The starting design is an antibody Fv modelled against a bacterial DUF6894 domain-containing protein. Numbering runs sequentially along each chain.

Target: MPIFFIHSRRGGEIVRDVEGQELPGLEAAQAAATATVRELLADEIKHAKGPTLEAMIIADENGKELMTVRAKDILPEPLK

Starting design: VH: EVQLVESGGGLVKPGGSLKLSCAASGFDFSKYGMSWVRQTPEKRLEWVAMIRRNGGRTYYPDSVKGRFTISRDNAKNTLYLQMSSLRSEDTAMYYCARVFSFRGLDYWGQGTLVTVSA VL: DIQMTQSPASQSASLGESVTITCLASQTIDLSLAWYQQKPGKSPQLLIYAASMLRDGVPSRFSGSGSGTKFSFKISSLQAEDFVSYYCQQYWSPPTTFGGGTKLEIK

In silico complex, binder last:
């Protein structure tokens, strides 16, 4: 099962996923990234500090970026 | 309600072995990576092992590589640290901690003391 | 390995003052940094992740800033319970190393 790393970007800077997850494919990695966006944005609303979450970056084991999930694309229109 | 409870610490002679356990409750253990972190008598914190949520990959610093083995049993909600070839510098409080991606170690146990002396 | 240099090792201050603790990384770690508080006889507790994001329930007098190689942790309007130990930790790459710690003491 391939390994995906789901990093986040805030203020143009990276918060790395050092653990990684074994997932059946890129669709599963995208679903995991989407769920993480929702979790992090909920936390951000409660605390409102620091640079806002911009995106999750899905990478492979070699660091190749496979997909970007933008936080704007997950938020409902009034919160964008 | 997240709880992590370490056990298995004690006094052991140099060259000896010891196996630590960490019982997890209050969360879905299988969805989180886990880590062991030790605190020396000088109060320094040192990460000593990490294991992915599925148990597929483990990570160690050079100071313990080849001597320590992290493992988990997701059916029993238990994390383990097998320590061998123990040295006096391995004397520390050993904490079990939950890895939360992008957030560090968000929950820690109370620790179990390992003392290595002649 | 990424080395984290935390300063000062100890700091004295009075109630109501502000203090700043610094961590320097030996290479860039972008925002992959956490701050922990440790009370005597207790395990560390996560206060700040992603360099500046407060964990739920952490008082707003705590803040973090910085990116890349230089990070700051600030406590404004010190309360009695804040005179304990603090640690940074990088999460850029394994081994995920800690700073040496800062003991904050009441004057």
């Amino acid at each position: 099962m391939p390994i995906f790393f789901i990093h986040s970007r805030r203020g143009g800077e990276i918060v790395r996923d050092v653990e990684g997850q074994e997932l059946p494919g890129l669709e599963a990695a995208q679903a995991a990234a989407t769920a993480t966006v929702r979790e992090l944005l909920a936390d951000e609303i409660k605390h409102a500090k620091g640079p806002t979450l911009e995106a999750m970056i899905i990478a492979d084991e070699n660091g190749k970026e496979l997909m970007t999930v933008r936080a704007k694309d997950i938020l409902p229109e009034p919160l964008k | 309600e997240v709880q992590l409870v370490e056990s298995g610490g004690g006094l052991v002679k140099p060259g000896g072995s010891l196996k630590l356990s960490c019982a997890a409750s209050g969360f879905d253990f299988s969805k989180y990576g886990m880590s062991w972190v030790r605190q020396t008598p000088e109060k320094r914190l040192e990460w000593v092992a990490m294991i992915r949520r599925n148990g597929g990959r483990t990570y160690y610093p050079d100071s313990v590589k080849g001597r320590f083995t992290i493992s988990r049993d997701n059916a029993k909600n238990t994390l383990y640290l097998q320590m061998s070839s123990l040295r006096s510098e391995d004397t520390a409080m050993y904490y079990c901690a939950r890895v939360f991606s992008f957030r560090g170690l968000d929950y820690w146990g109370q620790g179990t003391l390992v003392t290595v002396s002649a | 390995d990424i080395q984290m240099t935390q300063s000062p090792a100890s700091q004295s201050a009075s109630l109501g003052e502000s203090v700043t603790i610094t961590c320097l990384a030996s290479q860039t770690i972008d925002l992959s940094l956490a701050w922990y508080q440790q009370k005597p006889g207790k395990s560390p507790q996560l206060l700040i992740y992603a360099a500046s994001m407060l964990r739920d329930g952490v008082p707003s007098r705590f803040s973090g800033s910085g990116s890349g190689t230089k990070f700051s942790f600030k406590i404004s309007s010190l309360q009695a319970e804040d005179f304990v130990s603090y640690y940074c930790q990088q999460y850029w790459s394994p081994p995920t190393t800690f700073g040496g710690g800062t003991k904050l003491e009441i004057k």

Heavy CDR-H2 meets the target's loop around E19, while CDR-H3 reaches between the target's strands and a helix. Light CDR-L1 and CDR-L3 follow target residues E13 to R16, and CDR-L2 lies along the helix. All structures and binding effects described here are computed, not measured. Each trial mutates the best design so far, called the parent.

Trial 1 introduces light I29L, where the isoleucine only grazes target I14. The mutation is predicted to be neutral for binding. Leucine is just as marginal a contact, which probably explains the indifference.

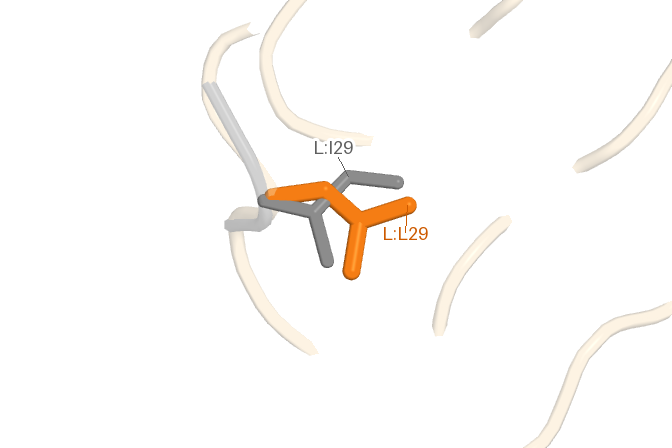
Light I29L, with old side chain gray and new orange; target residues, blue in these close-ups, are too distant to appear here. Dashes in these pictures mark polar contacts in a single prediction; the text follows the consensus of the predictions, so the two can differ.

Trial 2 makes light D56E, at an aspartate salt-bridged to target K46. Predicted binding stays put. Glutamate keeps the bridge and reaches target H47, but also approaches the like-charged target D43, so gain and cost may cancel.

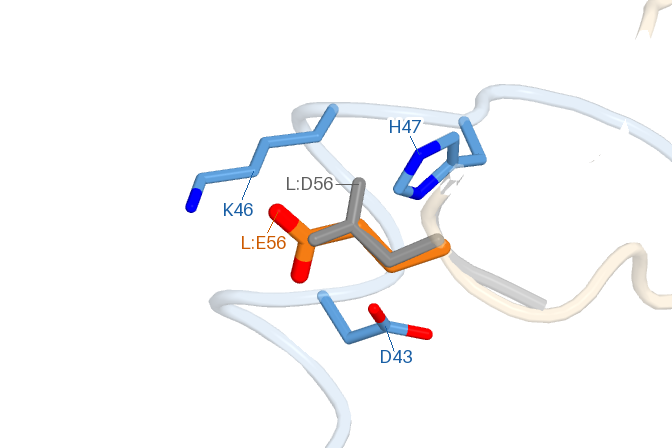
Light D56E with target D43, K46 and H47.

Trial 3 tests heavy R53E. The arginine forms a salt bridge with target E19 and rests against Q21. The mutation yields a far looser binder in the prediction, with no reliable placement on the target. Reversing the charge beside E19 likely turns attraction into repulsion.

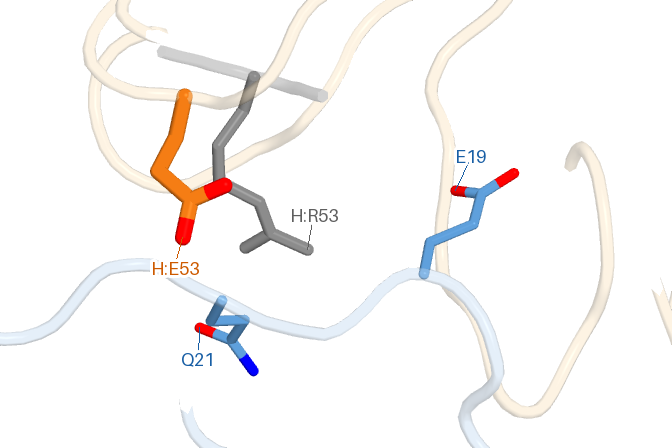
Heavy R53E with target E19 and Q21.

In trial 4, light L31D replaces a leucine that lies against target R10, E13 and V15 and shares a backbone hydrogen bond with I14. Computed affinity decreases sharply, and the bound arrangement becomes uncertain. Aspartate presumably strips nonpolar cover from target V15 and brings negative charge near E13.

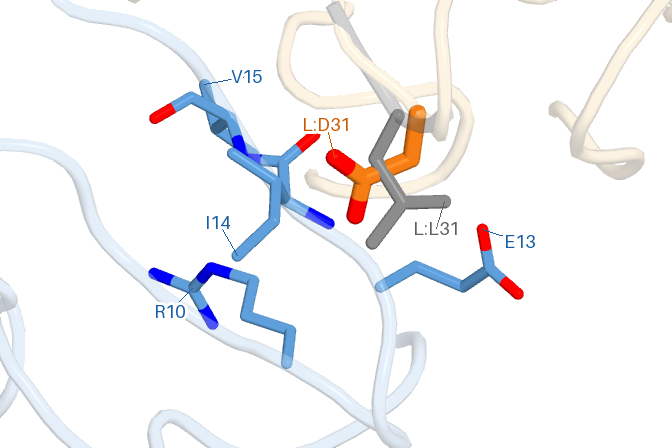
Light L31D, laid onto the parent's pose, with target R10, E13, I14 and V15.

Trial 5 makes heavy F100W, where phenylalanine contacts E39 on the target helix. The variant is predicted to bind more tightly and becomes the parent. Tryptophan lies against target L40 instead, and the larger ring may benefit from this more hydrophobic partner. That is despite heavy M50 losing contact with target V18, and heavy F102 with target V15 and R16.

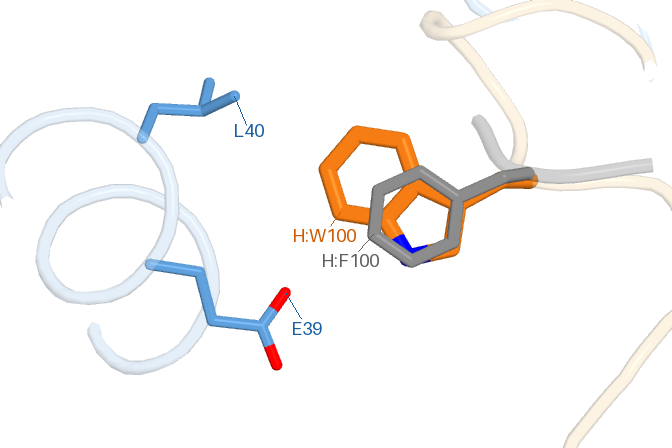
Heavy F100W with target E39 and L40.

Trial 6 tests heavy R53H. In this parent, the arginine hydrogen-bonds to target Q21 and, through its backbone, to E19. The predicted change in binding is a decrease. Histidine keeps only the backbone bond, probably because it is too short to reach Q21. Being mostly uncharged, it also offers the acidic loop little attraction.

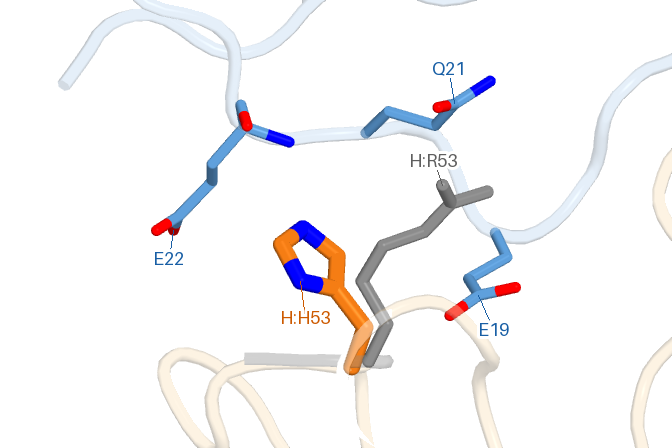
Heavy R53H with target E19, Q21 and E22.

Trial 7 introduces light Y49K, at a framework tyrosine hydrogen-bonded to target D43. This is a large setback for predicted binding, and no dependable complex emerges. Although lysine could in principle pair with D43, a flexible charged chain is likely a poor substitute for a rigid ring holding its hydroxyl in place.

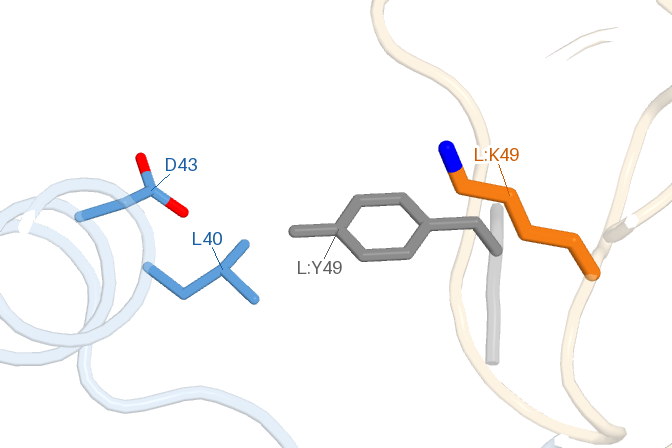
Light Y49K with target L40 and D43.

Trial 8 makes light A50L, where alanine sits against target V15. Predicted binding goes down steeply, leaving the docking uncertain. The space seems to fit a methyl group, and leucine probably pushes the surfaces apart.

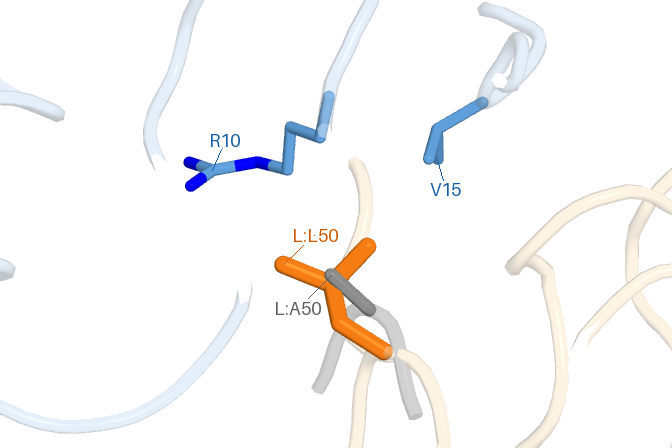
Light A50L with target R10 and V15.

Trial 9 tests light D30Q. The aspartate hydrogen-bonds to the backbone of target I14 but lies against the like-charged E13. The mutation yields a binder predicted to be equivalent to the parent and is not kept. Glutamine preserves the bond and removes the charge conflict, while light S60 gains a backbone bond to target K49. The contacts do not explain why no benefit follows.

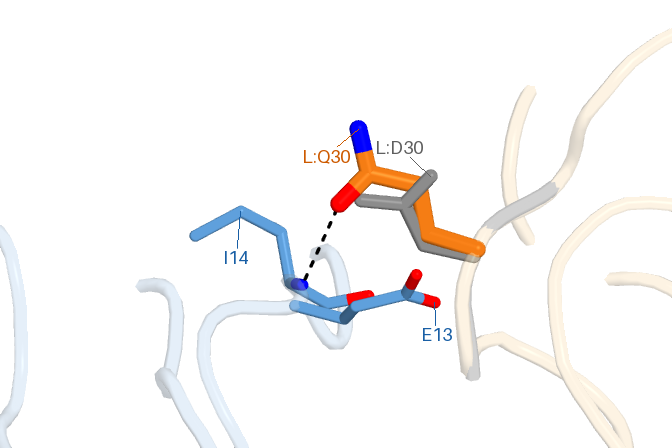
Light D30Q with target E13 and I14.

In trial 10, heavy R52K alters an arginine that touches target I3 and E19 and hydrogen-bonds to the E19 backbone. Computed affinity falls greatly, and the variant finds no convincing position. Positive charge alone appears insufficient here; the site may need a flat hydrogen-bonding group, which lysine lacks.

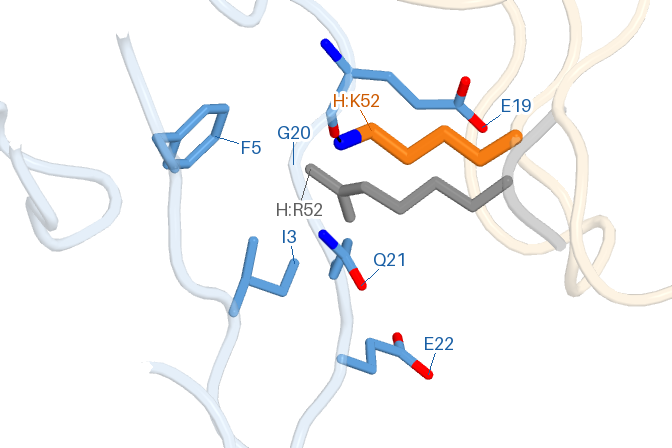
Heavy R52K with target I3, F5 and E19 to E22.

Trial 11 makes heavy F102Y, at a ring now lodged against target T36, L40 and M56. The variant is expected to bind more tightly and becomes the parent. Tyrosine retains those contacts, adds target I6 and S8, and hydrogen-bonds to the I6 backbone. Its hydroxyl likely anchors the ring to the strand.

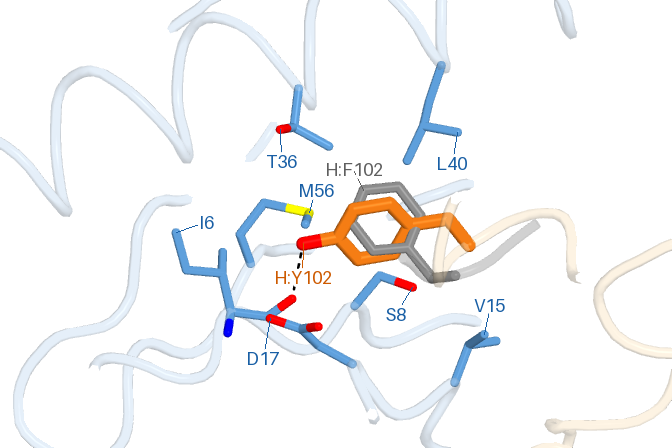
Heavy F102Y with target I6, S8, V15, D17, T36, L40 and M56.

Trial 12 applies light D30Q to this parent, whose aspartate still bonds to target I14 and sits beside E13. The predicted change is an increase in binding, and the mutation is carried forward. Glutamine again keeps the bond without the repulsion. Elsewhere, heavy N54 gains contact with target E22, and light Y49 and D56 lose, respectively, a hydrogen bond and an unfavorable approach to target D43. Charge relief plausibly helps, but trial 9 suggests that its value depends on the rest of the interface.

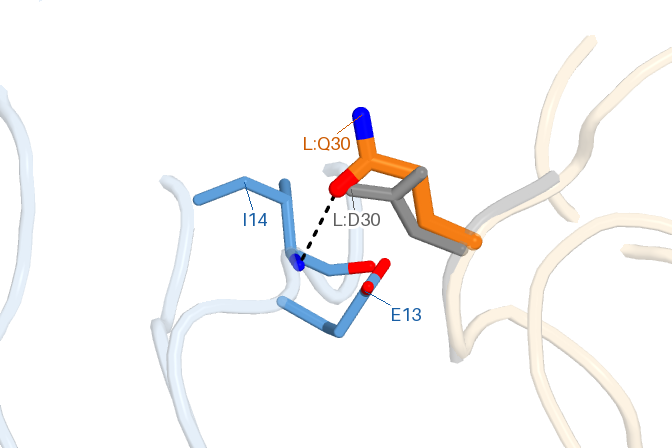
Light D30Q with target E13 and I14.

Trial 13 introduces heavy R57T, at an arginine salt-bridged to target E61. The mutation is neutral for predicted binding and is not kept. Threonine loses the bridge and merely brushes target I3, while heavy S101 gains a hydrogen bond to the backbone of target E19. Either the bridge contributes little or the new bond compensates.

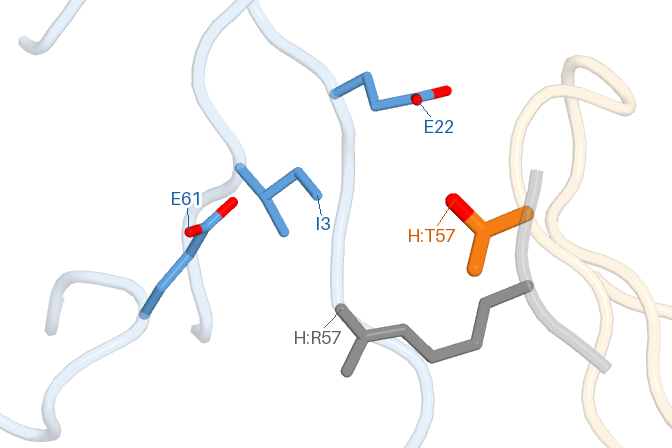
Heavy R57T with target I3, E22 and E61.

Trial 14 tests light Q30L, where glutamine touches target I14 and bonds to its backbone. Modelled binding drops a long way. Leucine still touches I14 but cannot make that bond, and light L31 loses its backbone bond and light W92 its contact with the same residue. New bonds from light S60 and S67 to target K49 and E13 do not make up for this. A polar side chain at light 30 probably helps hold the loop against the strand.

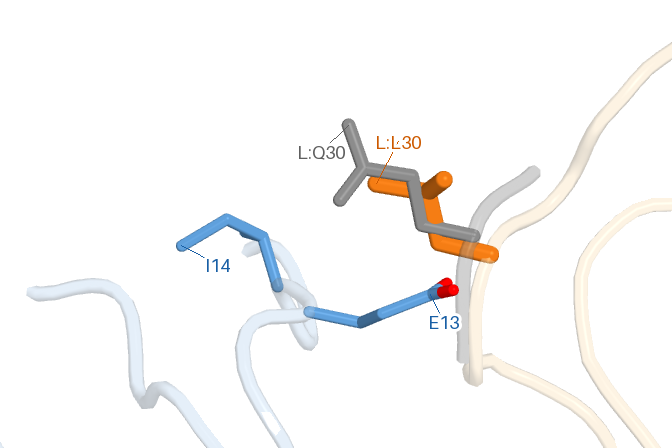
Light Q30L with target E13 and I14.

Trial 15 combines heavy R52N+Y102L. The arginine touches target I3 and E19, and the tyrosine bonds to the backbone of target I6 amid S8, T36, L40 and M56. Together the mutations yield a tighter predicted binder, which becomes the parent. Asparagine stays against target E19 and hydrogen-bonds to E22 and the G20 backbone, while leucine shifts to target H7, V15, R16 and D17. Heavy N54 now bonds to the backbone of target E22, and heavy R103 to that of target E39, while heavy W100 leaves target L40. The reorganized hydrogen bonds may outweigh the lost tyrosine anchor, but neither mutation can be credited separately.

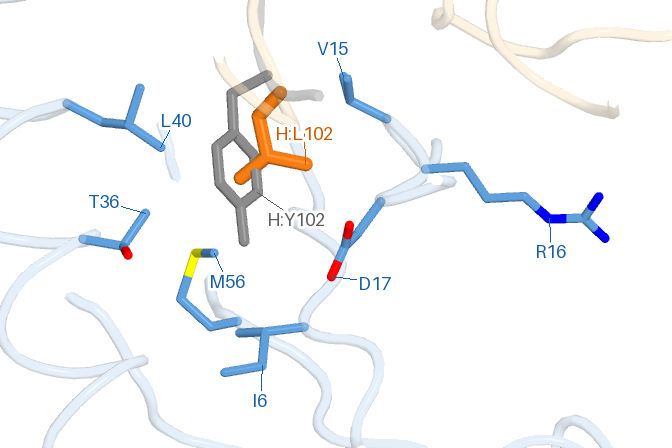
Heavy Y102L with target I6, V15, R16, D17, T36, L40 and M56.

Trial 16 makes light L54Y, at a leucine that scarcely reaches target H47. Computed affinity holds, and the parent stays. Tyrosine meets target K49, a peripheral contact that is probably too exposed to matter.

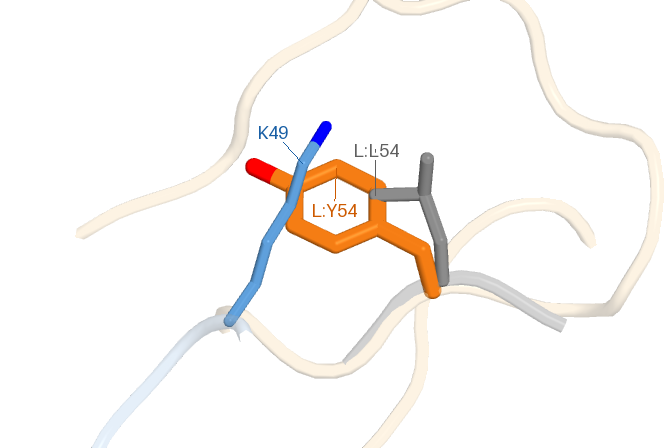
Light L54Y with target K49.

Trial 17 tests light R55N, where arginine only skims target H47. The variant is predicted to bind about as tightly as the parent and is not kept. Asparagine is similarly remote, suggesting that this side chain contributes little.

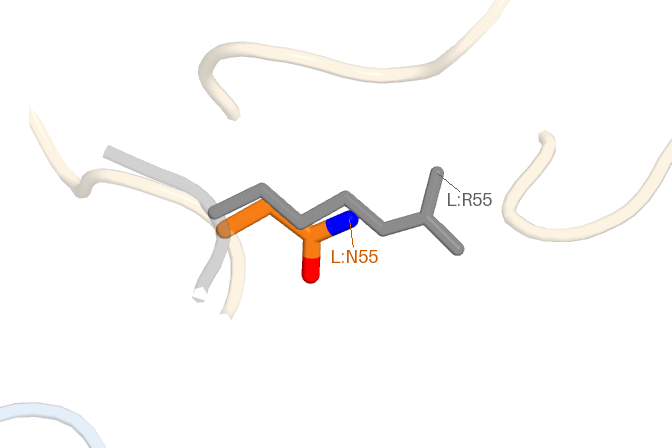
Light R55N, with no target residue near enough to be drawn.

The best design is that of trial 15, carrying heavy R52N+F100W+F102L and light D30Q relative to the start. It is predicted to bind far better than the starting design, with a confidently modelled interface.

Final design: VH: EVQLVESGGGLVKPGGSLKLSCAASGFDFSKYGMSWVRQTPEKRLEWVAMINRNGGRTYYPDSVKGRFTISRDNAKNTLYLQMSSLRSEDTAMYYCARVWSLRGLDYWGQGTLVTVSA VL: DIQMTQSPASQSASLGESVTITCLASQTIQLSLAWYQQKPGKSPQLLIYAASMLRDGVPSRFSGSGSGTKFSFKISSLQAEDFVSYYCQQYWSPPTTFGGGTKLEIK

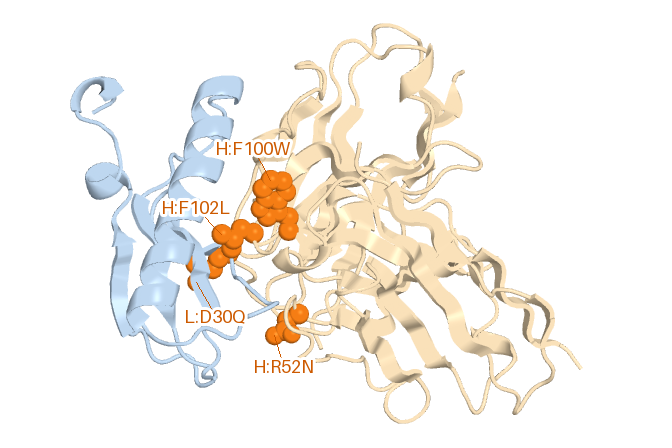
The final complex, target pale blue and binder pale orange, with side chains that differ from the start as orange spheres.

The predictions favor a binder that follows the target's backbone from I14 to E22 with hydrogen bonds. Near target I14 and V15, they favor polar light 30, preferably glutamine, hydrophobic leucine at light 31 and small alanine at light 50. At the acidic loop, they favor arginine at heavy 53 and a flat polar group at heavy 52. Toward the helix, tryptophan is preferred at heavy 100 and tyrosine at light 49, with heavy R103 pairing with target D43. Heavy 102 suits a largely hydrophobic residue: tyrosine, or leucine when accompanied by heavy N52.

They disfavor acids at heavy 53 or light 31, histidine at heavy 53, lysine at heavy 52 or light 49, and leucine at light 30 or 50. The mutations tried at light 29, 54, 55 and 56 and heavy 57 make little predicted difference.